# Designing a minibinder for a Chryseobacterium DUF4303 protein

The target is a DUF4303 domain-containing protein from Chryseobacterium.

Target sequence: MAKSMYENLKLLNIELKNHLEEIKDELIKDFVQVLKGENVDYLRGKTKSDMKALYFEYEYDDLDIIAWGADQKGNIITHTMFLPCQKKRQINKSENWNSFLPEKIWTAATDFQEQYGEEDDFDDFWDEYNEEKYRLFENWFFECWKKAAEQSKVIFDAYFSIHDTYFRTDLNTFKTINDDEIAERYKNN

Starting binder sequence: MTKAELQAQYEEISRLRRRYRRKGKGKFIRQFHSGRIFYPEDDPASRMVLRLLAERDALVEEYRAQ

Predicted complex (target, then binder):
């Protein structure tokens, strides 16, 4: 049976799932605008026609999404940017907190780690909590992208992953694709 | 190993890296296309992260060779 601290961590992931559901339409709206080539401030003066692929990564500590664009040869042509809904939310709460993981949930989880981090089986419960957190976040991202692609009627090459990985998710097929396979797609352009 | 087995091992090493990253004193600094984590040399968990990253890179090289 899980210890009581594990049950509290499970409640934090329930709270996260509810939060993500509440803000889902904001992310879908941003993705529709990106797919249609509208309001893409993070492209820094590039247009959709300059760009042939989008990359999204998230940081596992705070679930921040960062994005950038690449041209038809796979060259990165934009600066890394946050999505509009992240920036709007940060302005309302804190200039230094721009993540999809609410600060209250992050704080509560950090407090649990500080209280129980030396207990014998804490690491296993902590891993289970965090890996479930990533699955919730990734599934939410995928559902938002699917809805945005459907609403926009646009097919555009895009890739999503946790930070610092060789294997990514192709956002048109939701199948795994690695960095070498992606590079091959743009080799002859 | 097969490509499927190498990918599974890559994912397990990645999970272990995340475990030790969460335990360690590393500090994430956001940059243009990704972040960079600065790992203190006197932090045992950070040393384990660096070892696991090297093992993960070796798995990628083996995967490419298949």
């Amino acid at each position: 049976m899980a210890k009581s601290m594990y049950e509290n961590l499970k409640l934090l992931n329930i709270e996260l799932k509810n939060h993500l559901e509440e803000i889902k339409d904001e992310l879908i709206k941003d993705f529709v605008q990106v797919l249609k080539g509208e309001n893409v401030d993070y492209l820094r003066g590039k247009t959709k026609s300059d760009m042939k692929a989008l990359y999204f990564e998230y940081e596992y500590d705070d679930l921040d999404i960062i994005a950038w664009g690449a041209d038809q040869k796979g060259n990165i042509i934009t600066h890394t940017m946050f999505l509009p809904c992240q920036k709007k939310r940060q302005i309302n709460k804190s200039e230094n907190w721009n993540s999809f993981l609410p600060e209250k949930i992050w704080t509560a989880a950090t407090d649990f780690q500080e209280q129980y981090g030396e207990e014998d089986d804490f690491d296993d419960f902590w891993d289970e909590y965090n890996e479930e957190k990533y699955r919730l976040f990734e599934n939410w991202f995928f559902e938002c992208w699917k809805k945005a692609a459907e609403q926009s009627k646009v097919i555009f090459d895009a890739y999503f992953s946790i930070h610092d990985t060789y294997f990514r998710t192709d956002l048109n097929t939701f199948k795994t694709i690695n960095d070498d396979e992606i590079a091959e797609r743009y080799k002859n352009n | 190993m097969t490509k499927a087995e190498l990918q599974a091992q890559y994912e397990e090493i990645s999970r272990l890296r995340r475990r030790y990253r969460r335990k360690g004193k590393g500090k994430f600094i956001r940059q243009f296309h990704s972040g960079r984590i600065f790992y203190p040399e006197d932090d045992p968990a950070s040393r384990m992260v660096l070892r696991l990253l090297a093992e993960r890179d070796a798995l990628v090289e083996e995967y490419r060779a298949q």

All structures and binding effects described here are predicted by computation, and none has been measured.

## The helices and the second strand

What happens when the starting binder, our first template, takes Arg21→Lys in its first helix and Arg64→Glu in its second?

Result: The pair is predicted to impair binding, so the template stays. Binder Arg21 lies against target Tyr60 and forms a salt bridge with target Asp61, while binder Arg64 pairs with target Asp180. The variant cannot be placed reliably on the target, so its contacts are unknown. Glutamate might repel Asp180, but either change could be responsible.

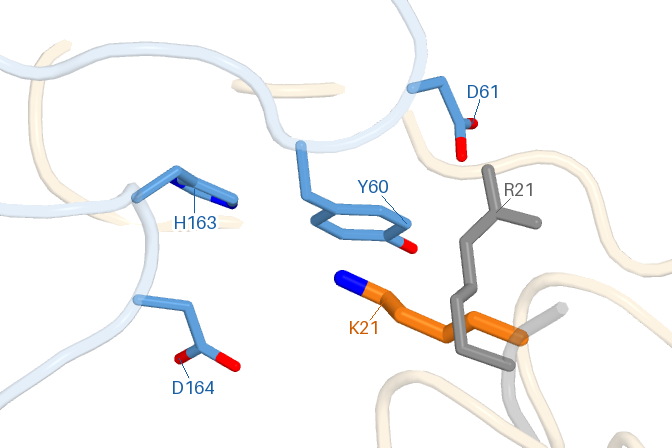
Arg21→Lys near target Tyr60 and Asp61, with the old side chain in gray, the new one in orange and target residues in blue. Throughout, dashed lines are the polar contacts of just the one model drawn; a bond that most other predictions lack is treated as absent in the text.

What does Arg36→Tyr do in the binder's second strand?

Result: Predicted affinity rises, and this variant becomes the template. Neither side chain holds a consistent target contact here, so local contacts do not explain the gain. Elsewhere, binder Lys3 gains a salt bridge with target Glu181 and binder Leu6 meets target Phe167, while binder Tyr63 leaves target Tyr166 and Phe167.

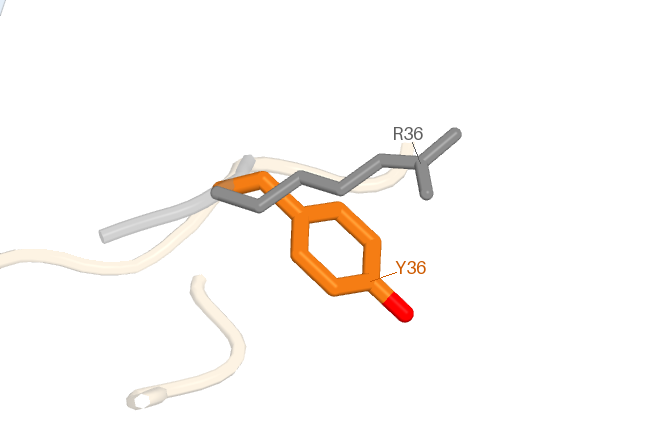
Arg36→Tyr, with no target residue near enough to show.

How does Val60→Glu fare in the second helix?

Result: The predicted effect is negative, and valine stays. Both side chains rest against target Tyr166, but a carboxylate probably suits that aromatic ring less than a nonpolar group does. Binder Tyr63 and Arg64 also settle against the ring, while binder Lys3 and Leu6 lose their new contacts.

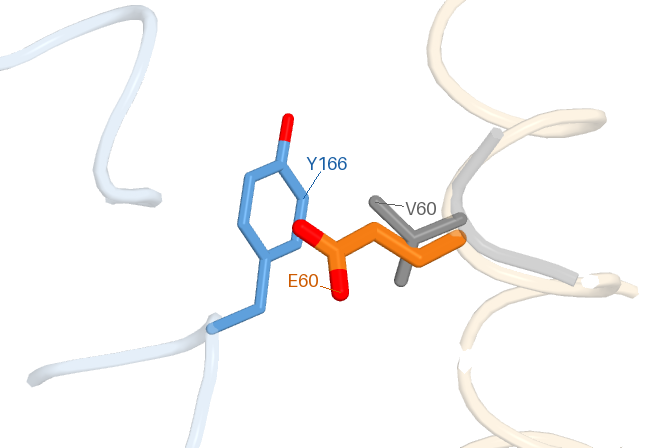
Val60→Glu beside target Tyr166.

What if Val60→Glu is combined with Arg15→Ala in the first helix?

Result: Predicted affinity falls relative to the template, and neither change is kept. Binder Arg15 lies against target Glu131, which alanine hardly reaches. The other contacts shift as they do with Val60→Glu alone. Since that change is already unfavorable, this variant says little about Arg15.

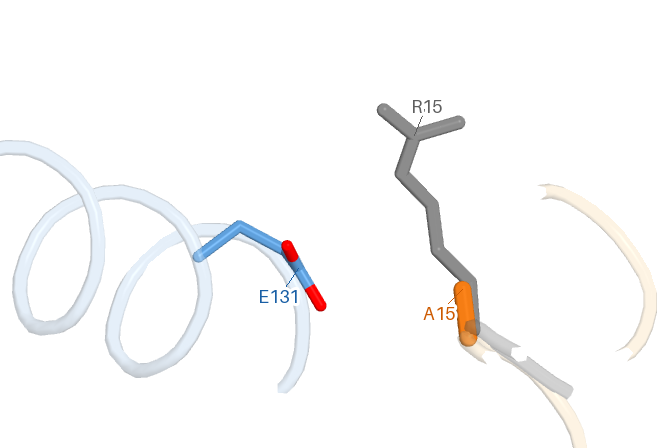
Arg15→Ala beside target Glu131.

What follows from Arg17→Leu and Arg19→Lys, both in the first helix?

Result: These changes are predicted to impair binding severely and are dropped. Binder Arg17 forms a salt bridge with target Asp164, whereas leucine finds no lasting partner. Binder Arg19 bridges to target Asp124 and Asp127 and lies against Asp123, but lysine only grazes them. Lysine keeps the charge, so this acidic patch may need arginine's longer reach and broader hydrogen-bonding group, although the two changes are not separated.

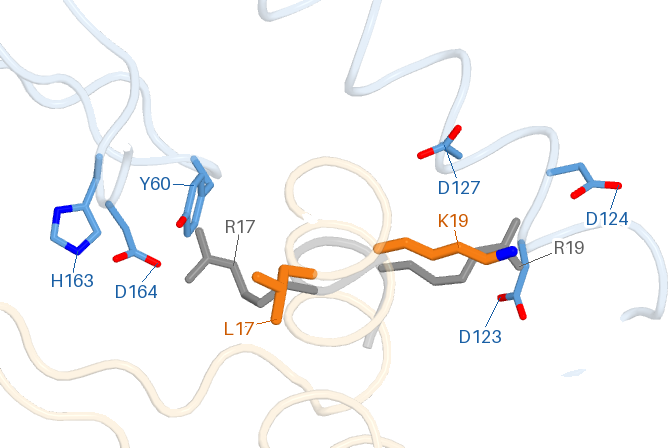
Arg17→Leu and Arg19→Lys with target Asp123, Asp124, Asp127 and Asp164.

## The loops and the second helix

What is the effect of His33→Pro in the loop between the binder's strands?

Result: Predicted affinity is essentially unchanged, and the template keeps histidine. Binder His33 touches target Thr80. Proline instead sets its nonpolar ring against target Trp68 and Ile76, with a backbone hydrogen bond to Thr80. New contacts do not necessarily make a better design.

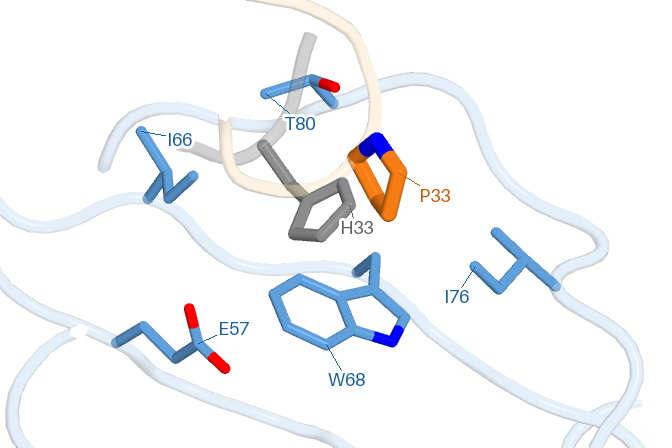
His33→Pro near target Trp68, Ile76 and Thr80.

And if His33→Pro comes with Gly24→Ser, in the loop after the first helix?

Result: This combination is predicted to improve binding, and both changes enter the template. Proline makes the same contacts as before, and binder position 24 has no stable target contact with either residue. Because proline alone is neutral, serine seems to matter, by itself or together with proline, perhaps by restricting a flexible loop. Hydrogen bonds also appear from binder Tyr10 to target Thr165 and from the backbone of binder Gly35 to target His163.

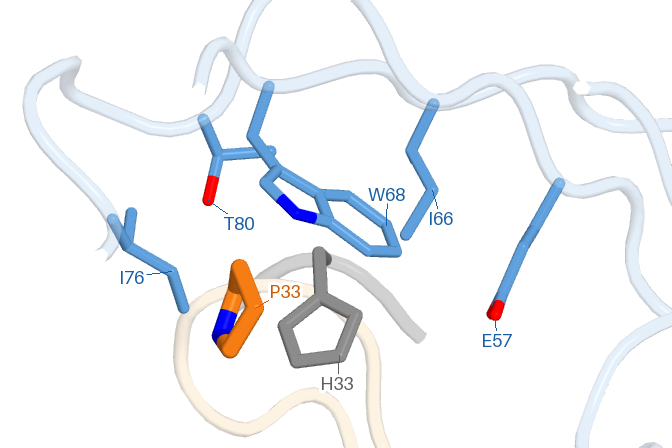
His33→Pro in this variant, with target Ile66, Trp68, Ile76 and Thr80.

How does the template respond to Phe32→Gln in the loop and Val60→Ile in the second helix?

Result: The predicted effect is neutral, so neither is adopted. Binder Phe32 spreads across target Ile76, Thr78, His79 and Thr80, while glutamine concentrates on Thr80 and hydrogen-bonds to it. Binder Ile60 meets target Tyr166 as valine does. Polar bonds may be compensating for lost aromatic packing.

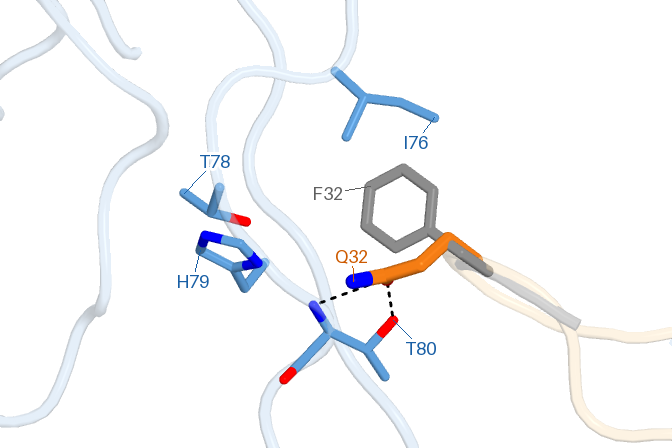
Phe32→Gln near target Ile76, Thr78, His79 and Thr80.

## Along the first helix

What do Gln7→Tyr and Arg18→Lys do together?

Result: Predicted binding stays about level, and the template stands. Binder Tyr7 keeps glutamine's contact with target Phe167 and adds target Thr176. Binder Lys18 retains arginine's salt bridge to target Glu131 and its contact with target Tyr60, but loses target Tyr134. The gains and losses may cancel, or may each be small.

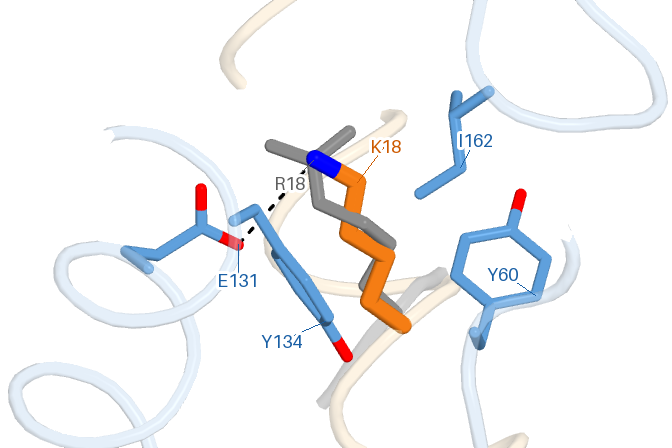
Arg18→Lys among target Tyr60, Glu131 and Tyr134.

What about Tyr10→Leu with Arg19→His?

Result: Predicted affinity falls, and both are set aside. Leucine preserves binder Tyr10's packing against target Tyr166 and Phe167, but not its hydrogen bonds to target Thr165 and the Tyr166 backbone. Binder His19 offers a hydrogen bond to target Asp127 in place of arginine's salt bridges to Asp124 and Asp127. A mostly uncharged histidine plausibly suits this acidic patch less well, though leucine may share the cost.

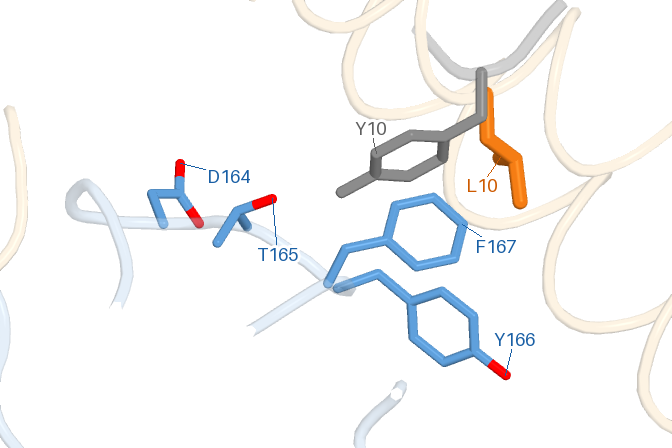
Tyr10→Leu beside target Thr165, Tyr166 and Phe167.

Where do Tyr10→His and Arg17→Ile lead?

Result: The predicted effect is positive, and the template takes both. Binder His10 nestles against target Thr165, Tyr166 and Phe167 without tyrosine's hydrogen bonds. Binder Ile17 gives up arginine's bonds to target Tyr60 and Asp164 and has no regular partner. The binder shifts, bringing its Lys3 to target Glu181 and its Leu6 onto Tyr166 and Phe167, while its Arg19 and Arg22 shed some contacts.

The new seating may outweigh the lost bonds, but neither change can be credited alone. Arg17 is dispensable here, which points toward Arg19→Lys as the likelier cause of the earlier large loss.

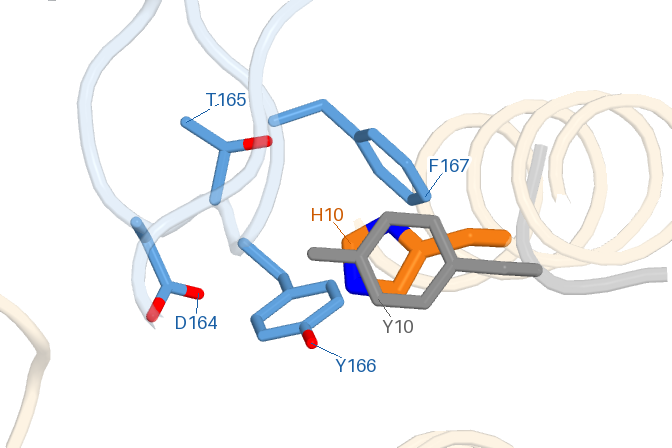
Tyr10→His beside target Thr165, Tyr166 and Phe167.

What does Leu6→Tyr do?

Result: Little changes in predicted affinity, so leucine remains. Binder Leu6 sits against target Tyr166 and Phe167, whereas tyrosine only brushes Phe167. New hydrogen bonds, from binder Ser34 to target Glu57 and from binder Tyr63 to target Asn178, may make up the difference.

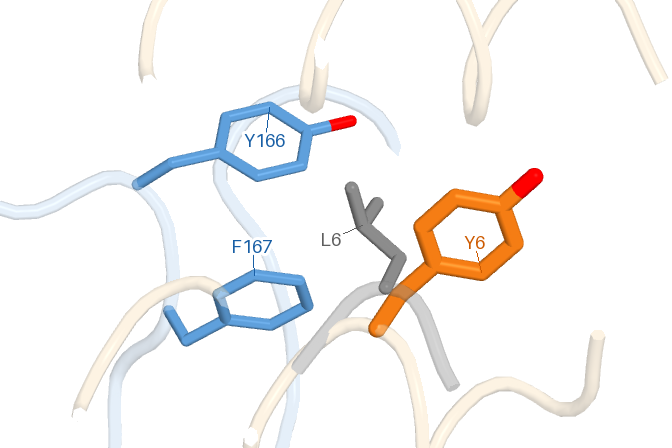
Leu6→Tyr near target Tyr166 and Phe167.

## The first helix and the loop between the strands

How do Arg21→Val in the helix and Gln31→Asn in the loop fare?

Result: Predicted affinity falls sharply, and the template is retained. Binder Val21 still touches target Tyr60 but cannot make arginine's hydrogen bond to it. Binder Asn31 loses glutamine's faint contact with target His163. Next door, binder Arg30 loses its salt bridge to target Glu59 and its packing against target Ile66 and His163, so some of the damage may be indirect.

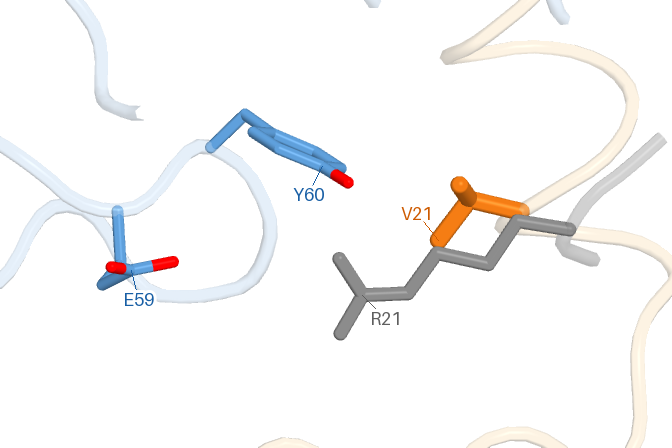
Arg21→Val near target Glu59 and Tyr60.

What comes of Gln7→Ala in the helix with Phe32→Pro in the loop?

Result: The predicted effect is strongly negative, and neither is carried forward. Binder Ala7 still meets target Phe167 but loses glutamine's packing and hydrogen bond with target Thr176. Binder Phe32 rests on target Ile66 in this template, while proline only skims target Thr80 and may strain the loop. The binder also moves, breaking its Lys3 salt bridge and Leu6 packing. Either change could drive this.

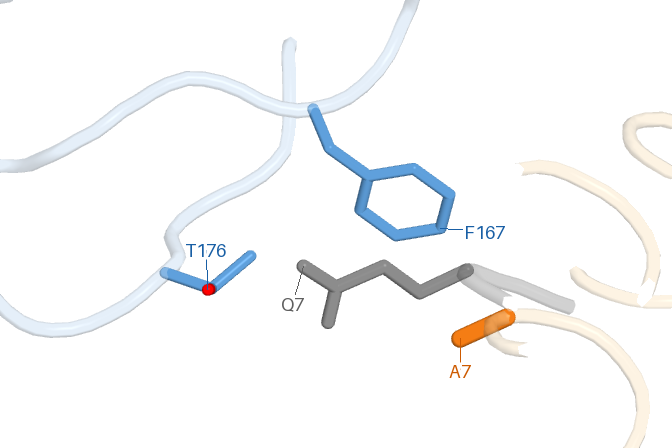
Gln7→Ala beside target Phe167 and Thr176.

What happens with Phe32→Val and Pro33→Phe, side by side in the loop?

Result: Binding is predicted to be much the same, and the template stays. Binder Val32 barely reaches target Ile66, where phenylalanine rests. Binder Phe33 keeps proline's contacts with target Trp68 and Ile76 and extends to target His79 and Thr80. Moving the aromatic ring along may simply trade one packing surface for another.

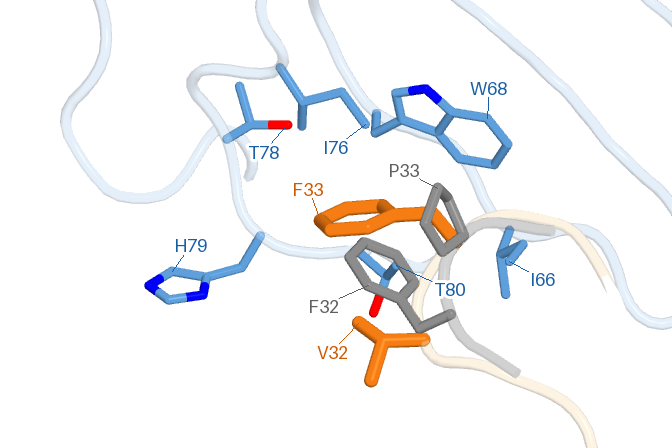
Phe32→Val and Pro33→Phe with target Ile66, Trp68, Ile76, His79 and Thr80.

## The whole interface

The best design carries Tyr10→His, Arg17→Ile, Gly24→Ser, His33→Pro and Arg36→Tyr. It is predicted to bind far better than the start, with a confidently modelled interface.

Final binder sequence: MTKAELQAQHEEISRLIRRYRRKSKGKFIRQFPSGYIFYPEDDPASRMVLRLLAERDALVEEYRAQ

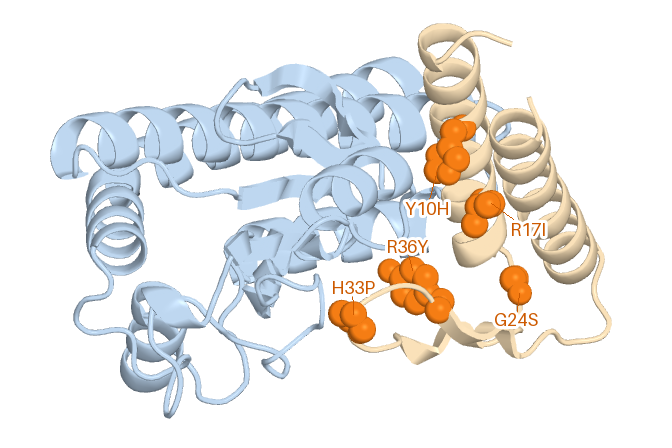
The final complex, with the target in pale blue, the binder in pale orange and side chains that differ from the start as orange spheres.

The predictions favor positive side chains facing the target's acidic surface. Binder Arg15, Arg18, Arg19, Arg22 and Lys23 cover target Asp123, Asp124, Asp127 and Glu131. Binder Lys3, Arg30, Arg56 and Arg64 pair with target Glu181, Glu59, Asp164 and Asp180, respectively, and binder Arg21 hydrogen-bonds to target Tyr60.

Around target Tyr166 and Phe167, the predictions favor uncharged packing partners: binder Leu6, Gln7, His10 and Val60. Binder Phe32 and Pro33 cover the nonpolar target residues Ile66, Trp68 and Ile76, though this loop tolerates several alternatives. Binder Ser24 is favored alongside Pro33. So is binder Tyr36 in its own right, and in the final complex it reaches target Glu59, His163 and Asp164.

The clearest change to avoid is glutamate at binder position 60. The predictions also caution against replacing binder Arg19 or Arg21, and against combining Gln7→Ala with Phe32→Pro, although that evidence comes only from paired changes.